Reshaping a nanobody against FAD synthase

How does a small protein hold a surface where positive and negative side chains crowd together beside a stretch of exposed backbone? Our site on FAD synthase poses this problem, because a charge placed to attract one residue may repel the next. All structures and binding effects here are computed estimates, and none has been tested at the bench.

The target: MKKVIAFGTFDHFHAGHESYLRQARELGEHLTVIIARDETVERLKGRRPDYSERERRKAVMRSGIAERVVLGQHGDKYAVLLKYKPDVIALGYDQFAFTIRLKKFLIDNGMDAKIVRLEPYKPEVHKTSIIRTQKLAGLEQAV

The starting nanobody: EVQLVESGGGVVQPGGSLRLSCVASRIDVSERSMAWYRQTPGNQRDWLATIFKGGSISYADSVKGRFTVSRDNAKNTVYLQMNSLRPEDTALYYCRDLNSDYWGQGTLVTVSS

A model of the two together, with the target as the first chain:
Amino acid sequence: MKKVIAFGTFDHFHAGHESYLRQARELGEHLTVIIARDETVERLKGRRPDYSERERRKAVMRSGIAERVVLGQHGDKYAVLLKYKPDVIALGYDQFAFTIRLKKFLIDNGMDAKIVRLEPYKPEVHKTSIIRTQKLAGLEQAV
Amino acid sequence: EVQLVESGGGVVQPGGSLRLSCVASRIDVSERSMAWYRQTPGNQRDWLATIFKGGSISYADSVKGRFTVSRDNAKNTVYLQMNSLRPEDTALYYCRDLNSDYWGQGTLVTVSS
Repeated sequence: MKKVIAFGTFDHFHAGHESYLRQARELGEHLTVIIARDETVERLKGRRPDYSERERRKAVMRSGIAERVVLGQHGDKYAVLLKYKPDVIALGYDQFAFTIRLKKFLIDNGMDAKIVRLEPYKPEVHKTSIIRTQKLAGLEQAV
Repeated sequence: EVQLVESGGGVVQPGGSLRLSCVASRIDVSERSMAWYRQTPGNQRDWLATIFKGGSISYADSVKGRFTVSRDNAKNTVYLQMNSLRPEDTALYYCRDLNSDYWGQGTLVTVSS
């Protein structure tokens, strides 16, 4: 069973986050998503997310895409890799800062997980989803 | 393109049961992660359950213990068995192929006395 781990903040969960998670899911059979803690985001970005870490976790859980959605650990952002021992680590194209020390961490801990960088969201390739969304809006008006 | 057709919706009294079906074409449901959602007017879609291609199953807390997802590979169909239905379960129910982001058209479930 190939285990995939993906990281993110997932504030204001949207189609781009869904695309990211679906790409990550395709890399294996089991997807664990790690939600950045409020204090971690504040330390790195200078402000807290608009939604709490528990609200952001719930939003990702309710997407239905991942088997496991957990909060990150305080302080040590890579400690979760020792706990879940993934075969693949999926990263967004814009998660450069997270990657800087990741490779060294894997080597230092004897881990051979593959790092895969995912493509940005491309709305044009989701024409069928747009049609279904328009149809749903019509049904809502009728109800 | 993928087509998903939901059926089995209808009017049922509180405490009743319904089984929804999602028949797929141009995909093999045994090789897909398939999910059920529902939606009421003015609200976001609520995720209900996923049956992953690896065979694991996840449920939303609001339906755990009442709803069961399954699939029949010979019929290329995913089911949602809904028991102990409540008025708040009234919604338009959708199935979704998570691998290709295709949605069905929905089937309406109304729970009222």

Numbering runs sequentially along each chain rather than by an antibody scheme. The target offers helical E18, R22, R25, E26 and M61 to S63, followed by a loop from G64 to E67. The binder meets the first group mainly with CDR3 and the rest with CDR2 and its framework. Every mutation is in the binder, and each mutant is compared with the working design, the best so far.

Problem. Is predicted binding enhanced by S33→Y with S56→P?

Solution. No, greatly diminished. S33 in CDR1 donates or accepts a hydrogen bond with target R25, while S56 in CDR2 only grazes target E67. The mutant has no dependable modelled pose. Tyrosine may be too bulky, or proline may distort CDR2.

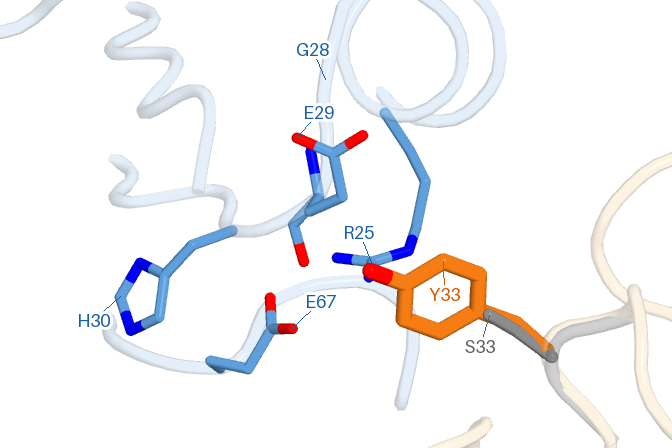
S33→Y overlaid on the earlier pose near target R25, E29 and E67, with the old side chain gray, the new one orange and the target blue. Throughout, dashed lines are the polar contacts of just the one model drawn; the discussion ignores those that don't recur across predictions.

Problem. Would S33→R with S56→T hurt the binder's grip?

Solution. Yes, it is predicted to weaken binding sharply, and the pose is uncertain. Arginine replaces a hydroxyl that bonds to target R25 with a like charge, a plausible source of repulsion, though threonine may share the blame.

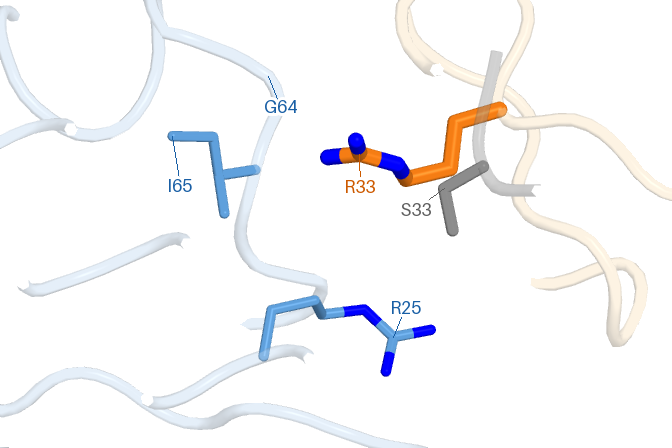
S33→R with target R25, G64 and I65.

Problem. Should F52→A with R96→F be considered a gain-of-binding mutant?

Solution. No, it loses heavily in the prediction and finds no reliable placement. F52 in CDR2 lies against target R25, I65, A66 and E67, and R96 in CDR3 forms a salt bridge with target E18. Losing either the broad ring or the charge could be costly.

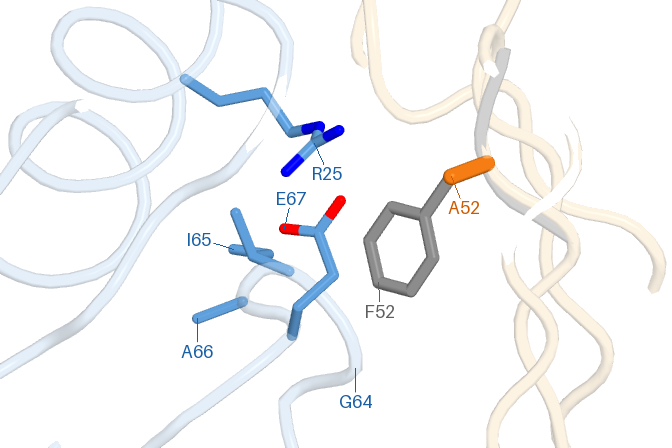
F52→A overlaid on the earlier pose, with target R25 and G64 to E67.

Problem. Does T50→D with D101→W strengthen binding?

Solution. No, predicted binding gets much weaker, with no trustworthy pose. T50 in CDR2 hydrogen-bonds to the backbone of target G64, and D101 in CDR3 rests against target R22 in a salt bridge. Aspartate may be a poor substitute for the hydroxyl, and tryptophan may not fit.

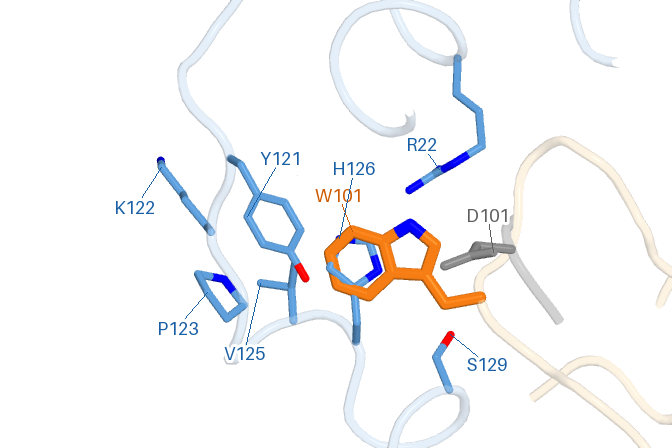
D101→W overlaid on the earlier pose, with target R22, Y121 and H126.

Problem. In which direction does S56→P with D101→S push binding?

Solution. Downward, by prediction, and again the placement is unsure. Serine may be too short to lean on target R22 as D101 does, but the proline prevents a clean reading.

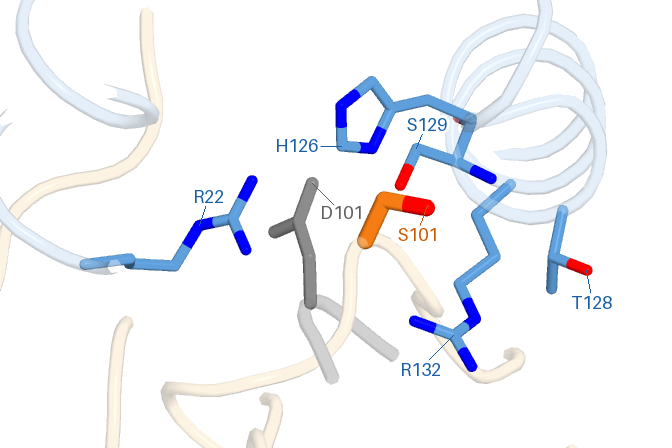
D101→S overlaid on the earlier pose, with target R22, H126 and S129.

Problem. Is binding enhanced by F52→V with Y102→I?

Solution. No, it is predicted to be much diminished, and no pose is convincing. Y102 in CDR3 has no steady target contact, so suspicion falls on valine, which probably cannot cover what the F52 ring covers. An indirect role for Y102 remains possible.

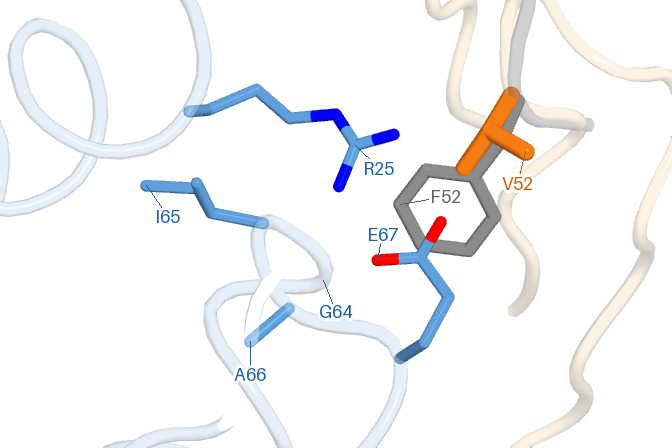
F52→V overlaid on the earlier pose, with target R25 and G64 to E67.

Problem. Would I57→T hurt the grip?

Solution. No, predicted binding holds about steady. Neither side chain at this CDR2 position keeps contact with the target. The pose shifts and binder D101 loses its close approach to the like-charged target E18, without evident benefit. The starting sequence remains the working design.

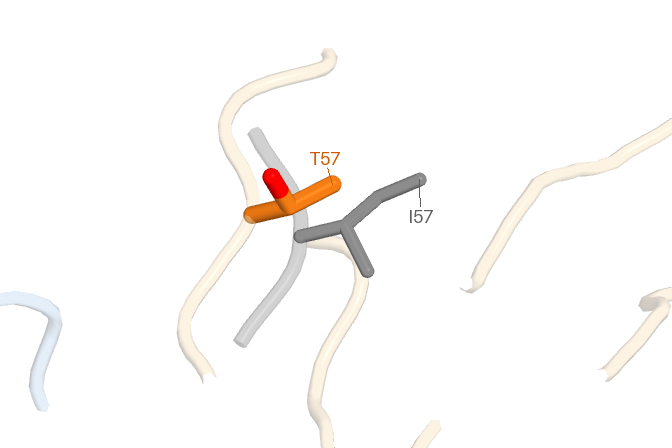
I57→T, with no target residue near enough to be drawn.

Problem. Should L98→I count as a gain-of-binding mutant?

Solution. Yes, the predicted gain is large. L98 in CDR3 touches target I65, whereas isoleucine, in a shifted pose, reaches both I65 and target R22. An arginine has a hydrocarbon stem beneath its charge, and branching nearer the backbone seems to let isoleucine nestle against it. This becomes the working design.

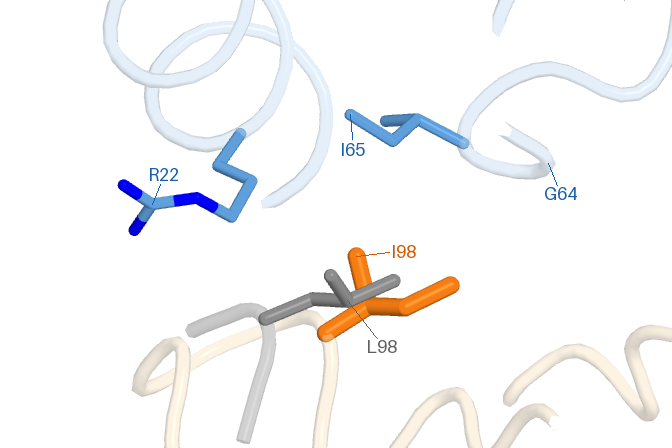
L98→I with target R22, G64 and I65.

Problem. Does S56→K strengthen binding?

Solution. No, it is predicted to get far weaker. Where serine brushes target E67, lysine lies along it and hydrogen-bonds to its backbone. But the pose shifts, and binder I98 loses target R22. A local gain apparently costs a more valuable contact elsewhere.

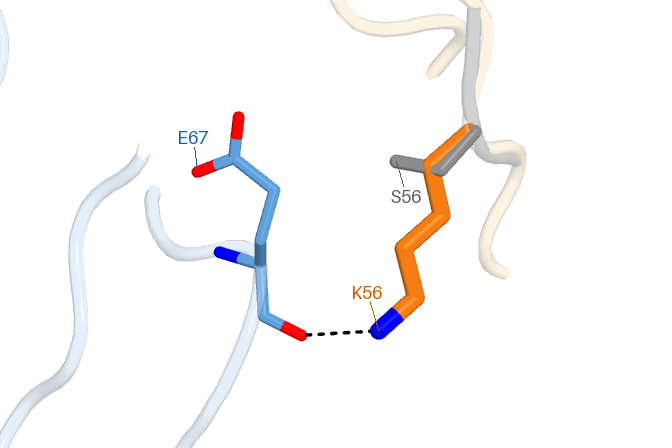
S56→K beside target E67, with the old binder overlaid on the new pose.

Problem. Which way does F52→H with I98→K push binding?

Solution. Steeply downward in the model, leaving the pose unresolved. Histidine is a smaller, more polar ring, and lysine puts a positive charge where I98 meets target R22 and I65. Either could spoil the nonpolar contact.

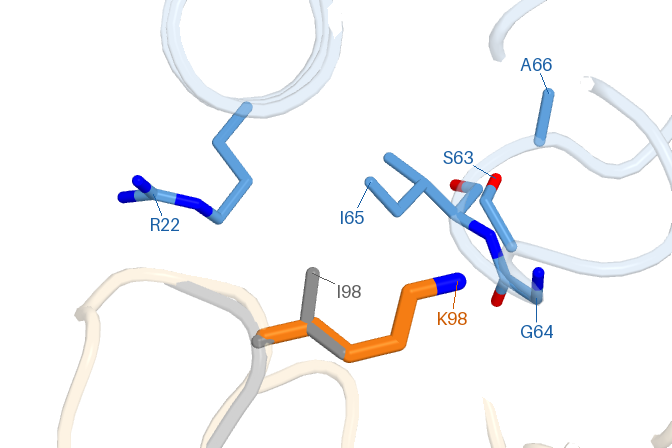
I98→K overlaid on the earlier pose, with target R22, G64 and I65.

Problem. Is binding enhanced by K53→R?

Solution. No, predicted binding is essentially unaltered. K53 in CDR2 has no steady partner, while arginine hydrogen-bonds to the backbone of target G28 in a shifted pose. The contacts do not explain why this earns nothing, and the mutation is not kept here.

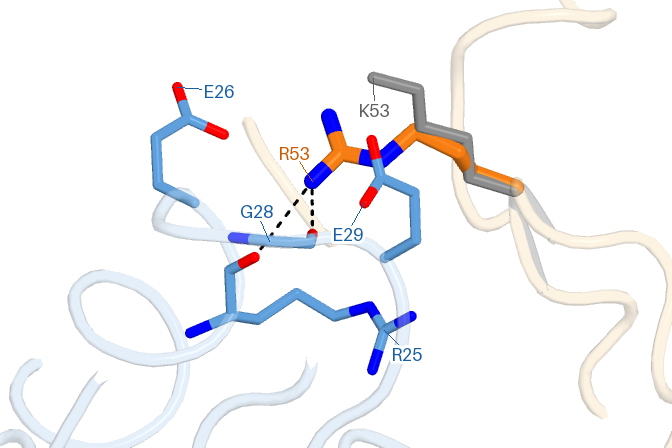
K53→R with target R25, E26, G28 and E29, the old binder overlaid on the new pose.

Problem. Would G54→A with D101→N hurt the grip?

Solution. No, it is predicted to improve it. Position 54 in CDR2 skims target E29 before and after. Asparagine still rests on target R22, giving up the salt bridge but also the repulsion from target E18, while binder N99 loses its packing against target E26. A neutral amide may suit a spot between opposite charges, though alanine could also help by stiffening CDR2. Both mutations enter the working design.

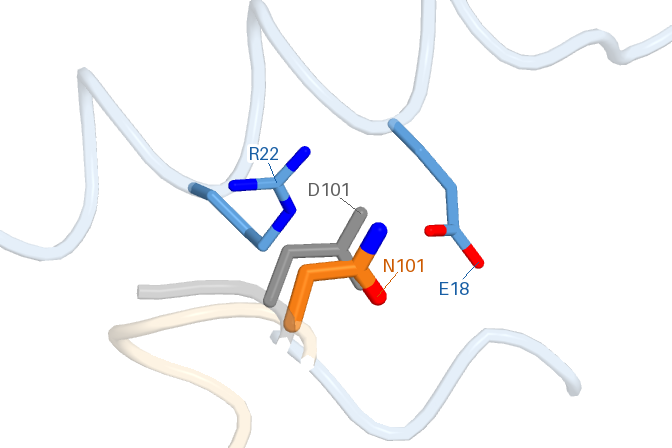
D101→N with target E18 and R22.

Problem. Should A54→K with N101→Y be considered a gain-of-binding mutant?

Solution. No, it shows a large predicted loss and no credible pose. Lysine might seem a partner for nearby target E29, but both mutations add considerable bulk. Tyrosine, like tryptophan earlier, may crowd target R22, though neither is tested alone.

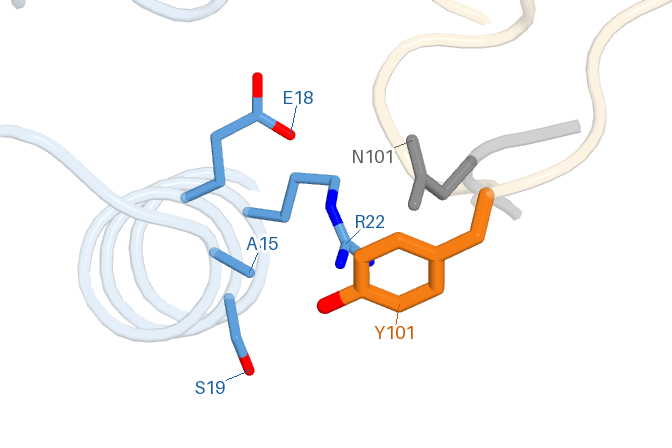
N101→Y overlaid on the earlier pose, with target E18, S19 and R22.

Problem. Does S33→L with F52→L strengthen binding?

Solution. No, modelled binding gets far weaker, and the binder cannot be placed with assurance. Both original residues touch target R25. Leucine offers neither the serine's hydrogen bond nor the phenylalanine's flat face, so either loss could be responsible.

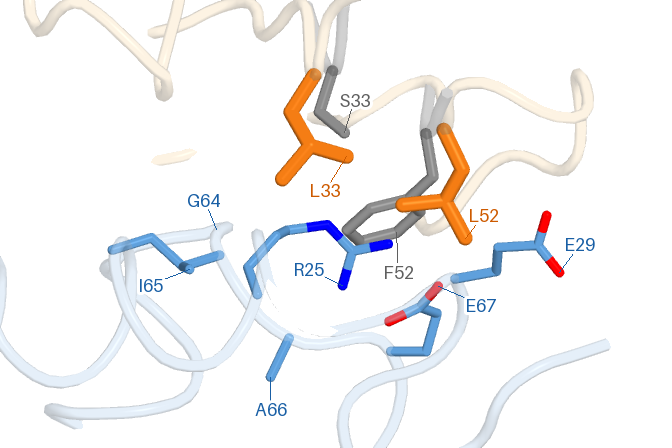
F52→L and S33→L overlaid on the earlier pose, with target R25, E29 and G64 to E67.

Problem. In which direction does K53→R with S58→N push binding?

Solution. Upward, according to the prediction. S58 in CDR2 scarcely reaches target E67, but the longer asparagine hydrogen-bonds to the backbone of target A66 and E67. R53 makes no steady contact here and is neutral alone in the earlier background, so N58 is the likelier cause. Both are carried forward.

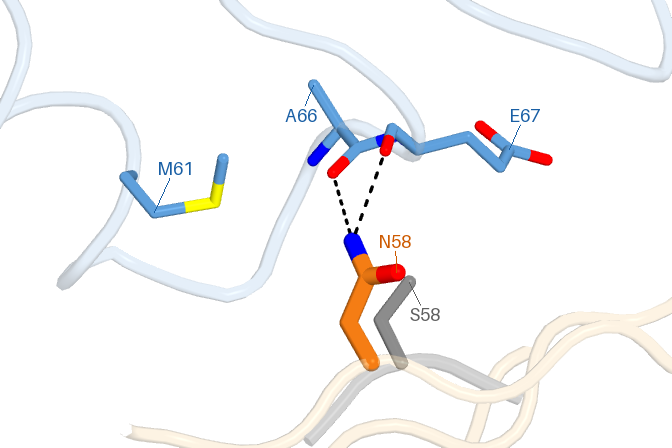
S58→N with target M61, A66 and E67.

This mutant is the best overall, combining K53→R, G54→A, S58→N, L98→I and D101→N. Its modelled interface is confident, and its predicted binding is far better than at the start.

The final nanobody: EVQLVESGGGVVQPGGSLRLSCVASRIDVSERSMAWYRQTPGNQRDWLATIFRAGSINYADSVKGRFTVSRDNAKNTVYLQMNSLRPEDTALYYCRDINSNYWGQGTLVTVSS

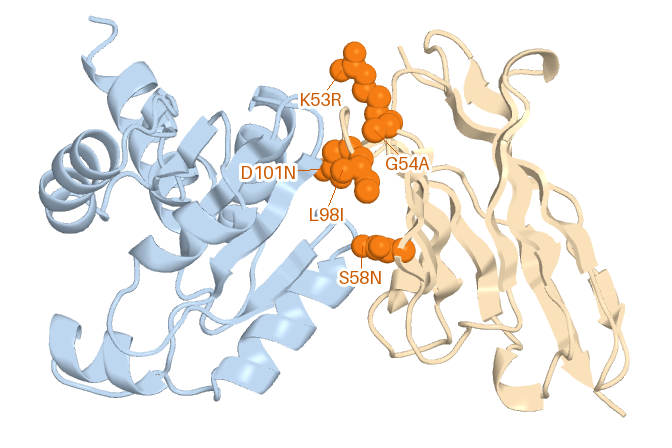
The final complex, with the target pale blue, the binder pale orange and the side chains that differ from the start as orange spheres.

What, then, does this target want? Along its S63 to E67 stretch, the predictions favor neutral hydrogen-bonding side chains that reach the backbone, here binder Y37, T50 and N58. They favor broad aromatic cover, with binder W47 over target M61, R62 and G64, and binder F52 over target R25 and I65 to E67.

On the charged helix, they favor isoleucine at binder position 98, touching target R22 and I65, which is the clearest single gain. Around it, the best design keeps small, polar S33 for target R25, positive R96 for target E18 and N99 for target E26, with neutral N101 against target R22.

The predictions argue against lysine at binder position 56. More tentatively, since these mutations come only in pairs, they argue against replacing F52, enlarging position 33, putting large rings at 101 or setting positive charges beside the target's arginines. An added hydrogen bond seems worth having only if the rest of the interface stays seated.